Shaping a nanobody to a charged and hydrophobic site on a NifU domain

A surface that mixes charged and hydrophobic groups poses a chemical problem: a binder must cover the nonpolar patches without stranding a charge away from both water and a partner. The site considered here sets lysines and acids beside two phenylalanines and glycine-rich loops. It belongs to a NIF system FeS cluster assembly NifU C-terminal domain-containing protein from Hyphomicrobiales. All structures and binding effects below are inferred by computation, not observed in experiments.

Target sequence: MRQDQTFSKPASESERARIIAETLEALREKFRADGGDIALVSIDGPRVKVRLAGACVGCGAANETLGFVRKQLSLALGGGPVSVIPALDAEPA

Starting nanobody: QVKLEESGGGLVQAGRSLRLSCAASEHLSLYLRVGWFRQAPGKERESVAVISNADDSISYADSVKGRFTISRDNAKKTLYLQMNSLKPEDTAVYYCAALGLGKREFTSWGQGTQVTVSS

Predicted structure:
Amino acid sequence: MRQDQTFSKPASESERARIIAETLEALREKFRADGGDIALVSIDGPRVKVRLAGACVGCGAANETLGFVRKQLSLALGGGPVSVIPALDAEPA
Amino acid sequence: QVKLEESGGGLVQAGRSLRLSCAASEHLSLYLRVGWFRQAPGKERESVAVISNADDSISYADSVKGRFTISRDNAKKTLYLQMNSLKPEDTAVYYCAALGLGKREFTSWGQGTQVTVSS
Repeated sequence: MRQDQTFSKPASESERARIIAETLEALREKFRADGGDIALVSIDGPRVKVRLAGACVGCGAANETLGFVRKQLSLALGGGPVSVIPALDAEPA
Repeated sequence: QVKLEESGGGLVQAGRSLRLSCAASEHLSLYLRVGWFRQAPGKERESVAVISNADDSISYADSVKGRFTISRDNAKKTLYLQMNSLKPEDTAVYYCAALGLGKREFTSWGQGTQVTVSS
């Protein structure tokens, strides 16, 4: 079945947060099938912080993977702006 | 664990065209990258054409640019390789492959389809 649905934009910030959390939870199954994991850490306005686990954390593939996640979140949010920021062992300087 | 099955290979004269298909058991848009690789006898396997699902960008090996075109039909779970102006040096087993999320190397491979280009 097709996976091309674009959703309506959320009506509130709490609805937006729920959609983000649900979308990331749905992606978790696919990450785990590939030997990794993804978890929501925080939402701060347009910035969604996630933690990647497993396979290639911190390598060049991690940036492309975060781009994939951003694309999936944007689709779920009806095309609205979103950025995805990695949460590493320590906060970026 | 996507299952990938290539088809469309065969024997063709140089200068002719072939279209390869790769049927997948799940949607290829769920993978970080999908693409075509080839391996000629006695040579290492090389990438031919790759799509990134992060940004839909496509890369081609220099040896096939302008002659080969990768495309996909997400509704049919199928990846294609249009190979025009074939040369004897394109003779190889062609493989469909998929790269899982967060992986550095392709982890899912088809069994391959033989393409033989005669002079």

Residues are numbered sequentially along each chain, without an antibody numbering scheme. Substitutions are always in the nanobody, and each variant is built from and compared with the baseline, the best design up to that point.

The first variant is K103R, in CDR3, where the lysine rests against target D34 and hydrogen-bonds to its backbone. Predicted affinity increases. The arginine keeps the hydrogen bond but adds no contact, so the modelled interface does not explain the gain. This variant becomes the baseline.

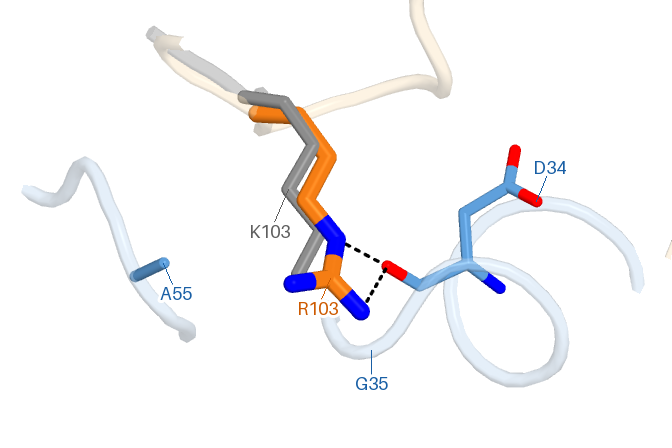
K103R near target D34, G35 and A55, with the old side chain in gray, the new one in orange and target residues in blue. Each close-up shows one of several predicted models, with close polar atoms joined by dashes; only those that persist from model to model count as bonds in the text.

S29Y/Y31I alters CDR1. S29 only grazes target F68, while Y31 lies against target K30 and hydrogen-bonds to it. The predicted effect is positive. I31 makes little contact with K30, but Y29 covers target R2 and Q3, and nanobody R104 reaches target A61. The added surface may outweigh the lost bond, although the two contributions cannot be separated. Both substitutions are carried forward.

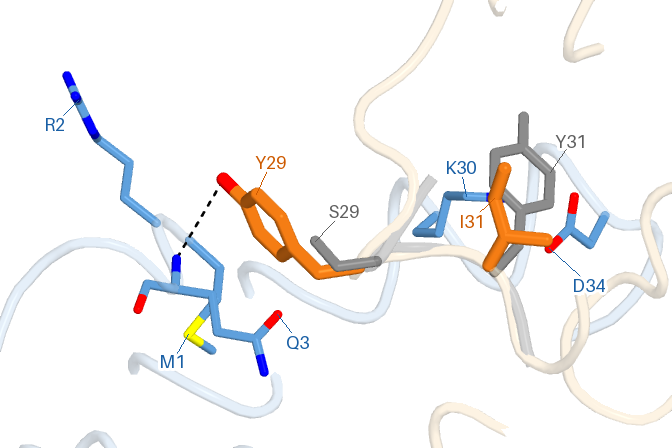
S29Y/Y31I with target R2, Q3, K30 and D34.

In L30T/L32T/G100S, the replaced leucines lie against the target, L30 on K30 and L32 on E64, T65 and F68, while G100 skims target D34. Predicted affinity decreases sharply, and the model finds no reliable binding arrangement. Small polar side chains plausibly cover the helices less well than leucine does, but the glycine substitution could be equally responsible.

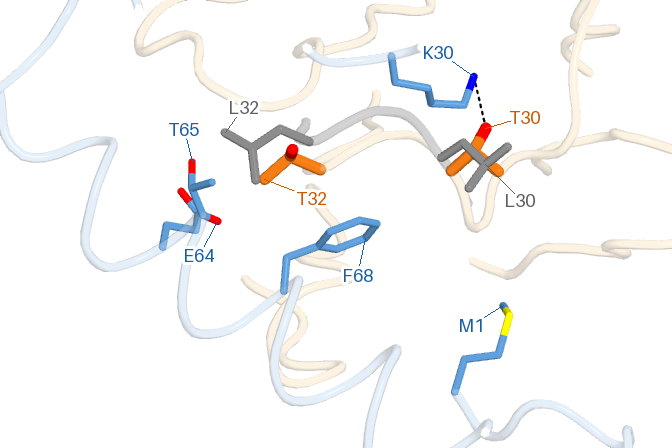
L30T and L32T with target K30, E64, T65 and F68.

L30V/L101E shortens the leucine on target K30 and replaces a CDR3 leucine that contacts target K30, F31 and F68 and makes a backbone hydrogen bond to D34. The predicted effect is strongly negative, again with no dependable docking. A carboxylate seems ill suited to two aromatic rings and a neighboring acid, though V30 may contribute.

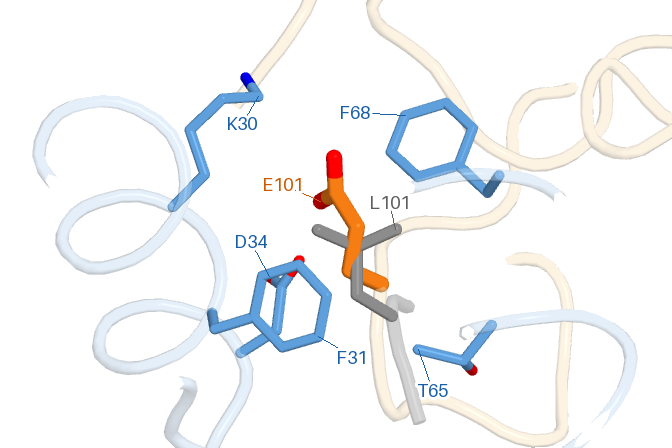
L101E with target K30, F31, D34 and F68.

L99K/L101P/G102I remodels CDR3. L99 has no lasting target contact, L101 sits on the phenylalanines, and G102 makes a backbone hydrogen bond to target T65. Predicted affinity increases, and all three substitutions enter the baseline.

K99 also stays clear of the target. P101 rests on target F31 and D34 and takes over the bond to T65. I102 fits against target F31, D34, G36 and G54, and both it and R103 make backbone hydrogen bonds to D34. Nanobody Y29 now lies on target L75, with a backbone bond to Q72, while a few contacts lapse, including a bond from nanobody N53 to target K71. Proline may stiffen the loop while isoleucine fills space that glycine leaves empty, but this variant isolates neither effect.

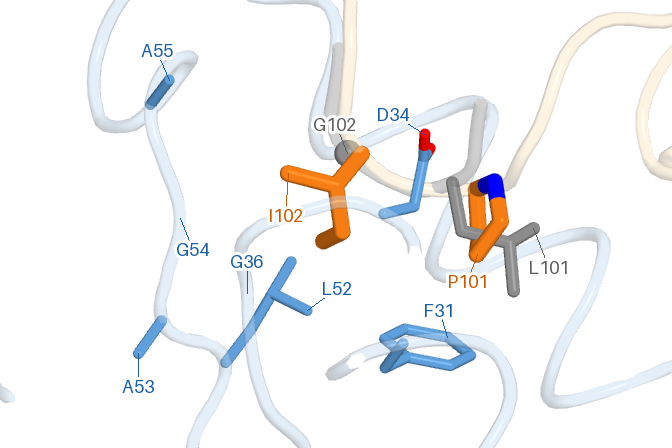
L101P and G102I with target F31, D34, G36 and G54.

Y29M/P101R replaces the tyrosine on target L75 and the proline on target F31 and D34. Predicted affinity falls steeply. M29 keeps the bond to target Q72 but misses L75. R101 reaches both phenylalanines and forms a salt bridge with target D34, yet I102 loses its bond to D34 and its contact with G36, and nanobody R72 approaches the like charge of target K71. The new ion pair apparently cannot compensate for a disturbed fit.

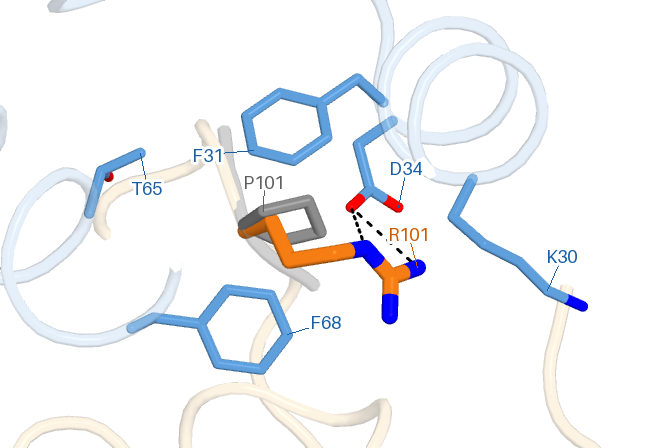
P101R with target K30, F31, D34 and F68.

Y29N changes only the tyrosine that touches target L75 and bonds to Q72. Predicted affinity is essentially unchanged, and the baseline stands. Asparagine keeps the backbone bond and gives up L75, suggesting that the ring is dispensable in this arrangement. That points toward P101R as the likelier cost in the previous variant.

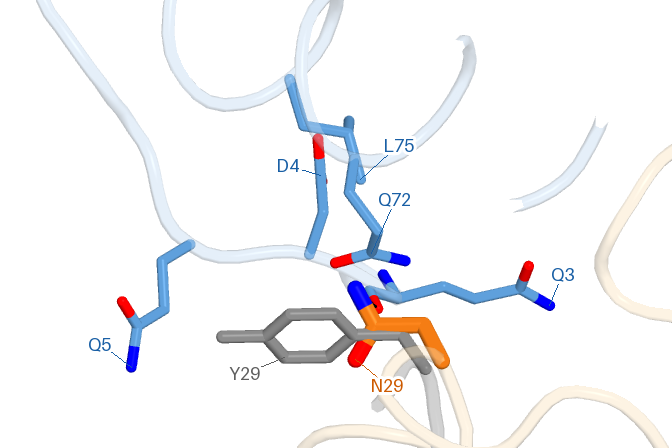
Y29N with target Q3, Q72 and L75.

L32A/R33Q/R103L changes a leucine on target E64 and F68, along with two arginines that form salt bridges in the baseline, R33 with target E64 and R103 with target D34. The predicted effect is strongly negative. A32 retains only F68, Q33 makes a neutral hydrogen bond to E64, and L103 leaves D34 for target A61 and E64. Losing the partners of both acids is a likely cause, with the individual shares unknown.

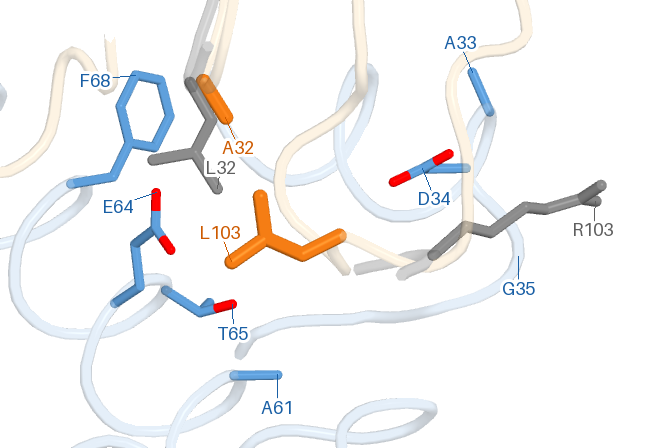
L32A and R103L with target D34, A61, E64 and F68.

Y29F/S52G/N53H removes the hydroxyl from the tyrosine on target L75 and alters CDR2, where S52 hydrogen-bonds to target E64 and N53 rests on F68. Predicted affinity drops greatly, and the complex cannot be modelled with confidence. Since position 29 tolerates asparagine, suspicion falls on CDR2, where glycine has no side chain to offer E64 and histidine may crowd F68.

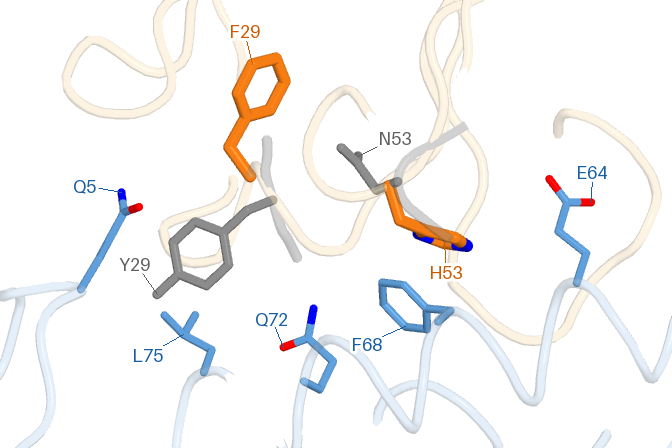
Y29F and N53H, laid onto the earlier design's pose, with target E64, F68, Q72 and L75.

Y29R/G100T again replaces the tyrosine on target L75, together with the glycine at the edge of target D34. The predicted effect is negative. R29 forms a salt bridge with target D4 but also comes near the positive R2. T100 hydrogen-bonds to D34, while I102 and R103 lose their backbone bonds to it. The threonine may be displacing more useful interactions than it supplies.

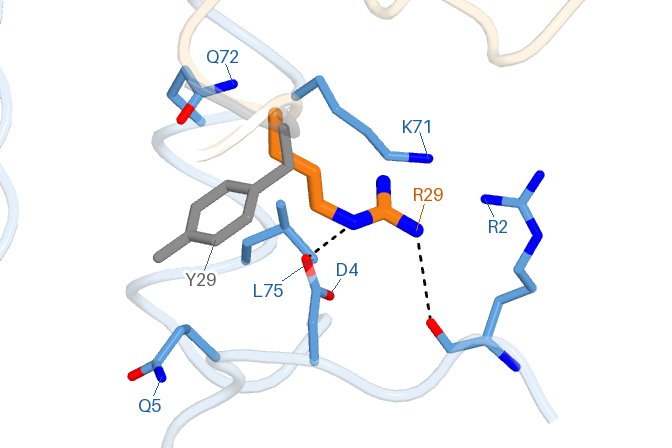
Y29R with target R2, D4, Q72 and L75.

In L30M/P101I, the outgoing leucine contacts target K30 and the proline contacts target F31 and D34. Predicted affinity decreases. M30 adds a backbone bond to K30 and I101 spreads over target K30, F31 and F68, but I102 loses target G54. Proline's value may lie in positioning its neighbor, although the methionine's effect is not separable.

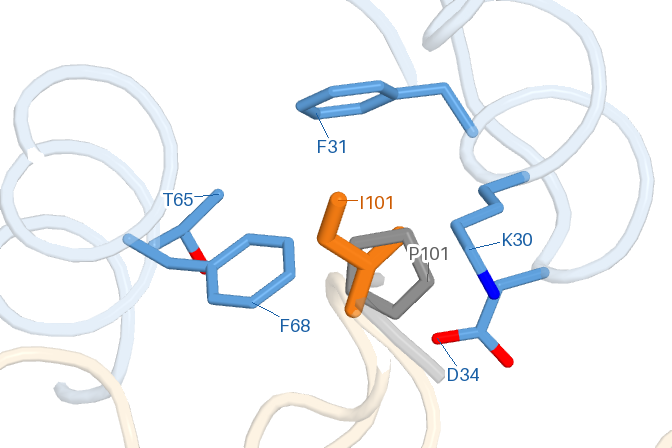
P101I with target K30, F31, D34 and F68.

G100S alone adds a small side chain where the glycine brushes target D34. The predicted effect is negative and large. Serine hydrogen-bonds to D34, but P101 loses its contact with that residue, I102 loses its backbone bond to it, and L30 leaves target K30. As with threonine, a side chain here seems to unsettle the loop. This substitution could by itself account for much of the predicted loss in L30T/L32T/G100S, although that variant has a different baseline.

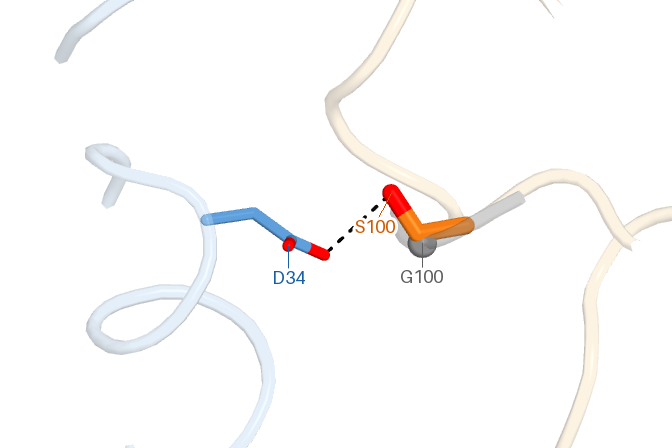
G100S beside target D34.

R103D reverses the charge of the residue that holds target D34 through a salt bridge, hydrogen bonds and close packing. Predicted affinity decreases markedly. Those interactions vanish and two carboxylates sit close together, so repulsion probably compounds the loss.

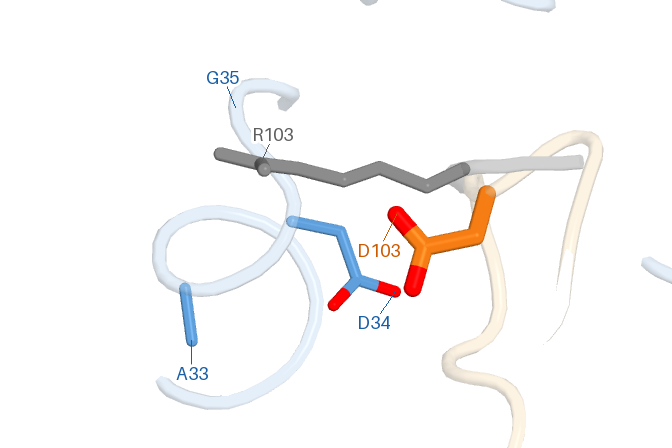
R103D with target A33, D34 and G35.

I102D puts an acid in place of the isoleucine nestled against target F31, D34, G36 and G54. A large decrease in predicted affinity follows. Aspartate hydrogen-bonds to the target backbone at G36, A55 and C56, but it leaves F31, and R103 loses hydrogen bonds to D34. The new bonds probably do not repay the cost of removing water from a charge so near another acid.

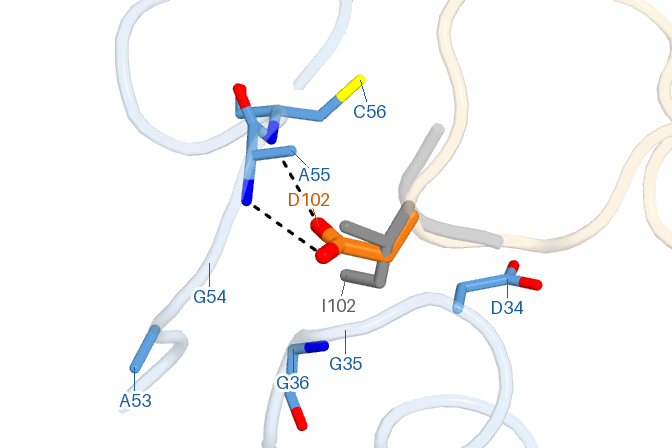
I102D with target D34, G36, A55 and C56.

E26D/P101Y shortens the CDR1 acid paired with target K30 and replaces the proline on target F31 and D34. The predicted effect is strongly negative. D26 preserves the salt bridge and Y101 touches both phenylalanines, but I102 and R103 no longer pack against D34. As with arginine and isoleucine, broader contact at 101 accompanies a poorer fit beside it, which suggests the tyrosine is the main cost.

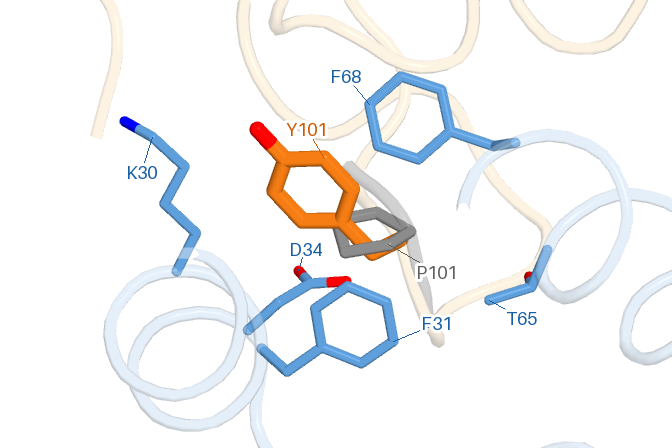
P101Y with target K30, F31, D34 and F68.

E26I/S52R/I102L replaces the partner of target K30, the serine bonded to target E64 and the isoleucine in the pocket by target F31. Predicted affinity decreases. I26 and R52 make only glancing contact with K30 and E64, respectively, and L102 keeps most of the pocket but misses target G54. Any of these losses could contribute.

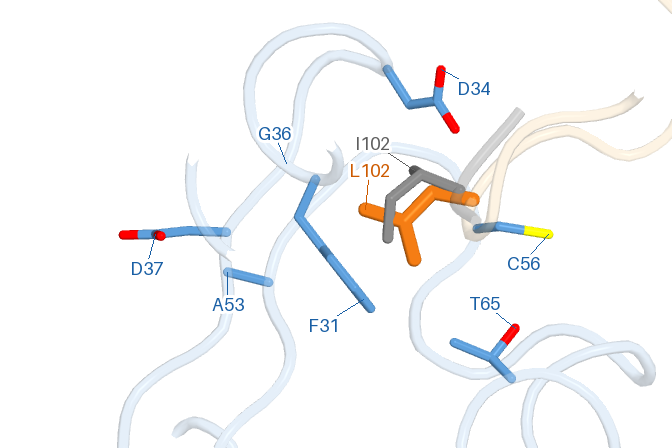
I102L with target F31, D34, G36 and C56.

The best design is therefore the baseline carrying S29Y/Y31I/L99K/L101P/G102I/K103R. Its predicted affinity is far higher than that of the starting nanobody, and its interface is modelled with confidence.

Final nanobody: QVKLEESGGGLVQAGRSLRLSCAASEHLYLILRVGWFRQAPGKERESVAVISNADDSISYADSVKGRFTISRDNAKKTLYLQMNSLKPEDTAVYYCAAKGPIRREFTSWGQGTQVTVSS

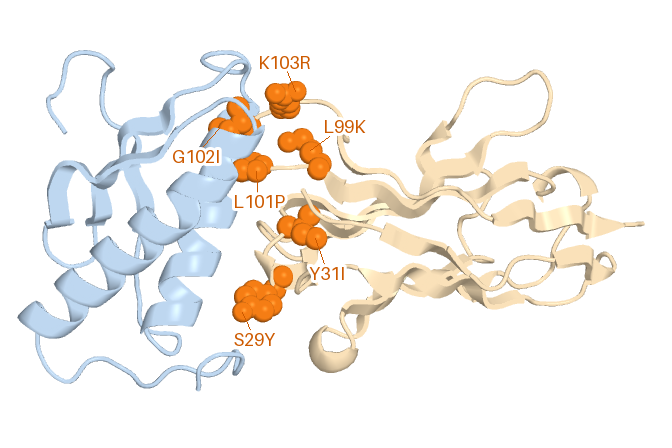
The final complex, with the target in pale blue, the nanobody in pale orange and side chains that differ from the start as orange spheres.

The predictions favor a CDR3 fitted closely around target F31 and D34: glycine at 100, proline at 101, a hydrophobic side chain such as isoleucine at 102, and arginine at 103 to pair with the acid. On the helices, they favor keeping nanobody L30 on target K30 and nanobody L32, N53 and A54 on target F68. The polar partners are nanobody E26 for target K30, R33 and S52 for target E64, and D56 for target K71. Support for these helix contacts is less direct, since they are changed only in combination or not at all. Position 29 accepts either tyrosine or asparagine.

The predictions disfavor acids at 101 to 103, a side chain at 100, and bulkier replacements for the proline. At this site, an extra hydrogen bond or salt bridge is unlikely to help if it disturbs the loop's hold on target D34.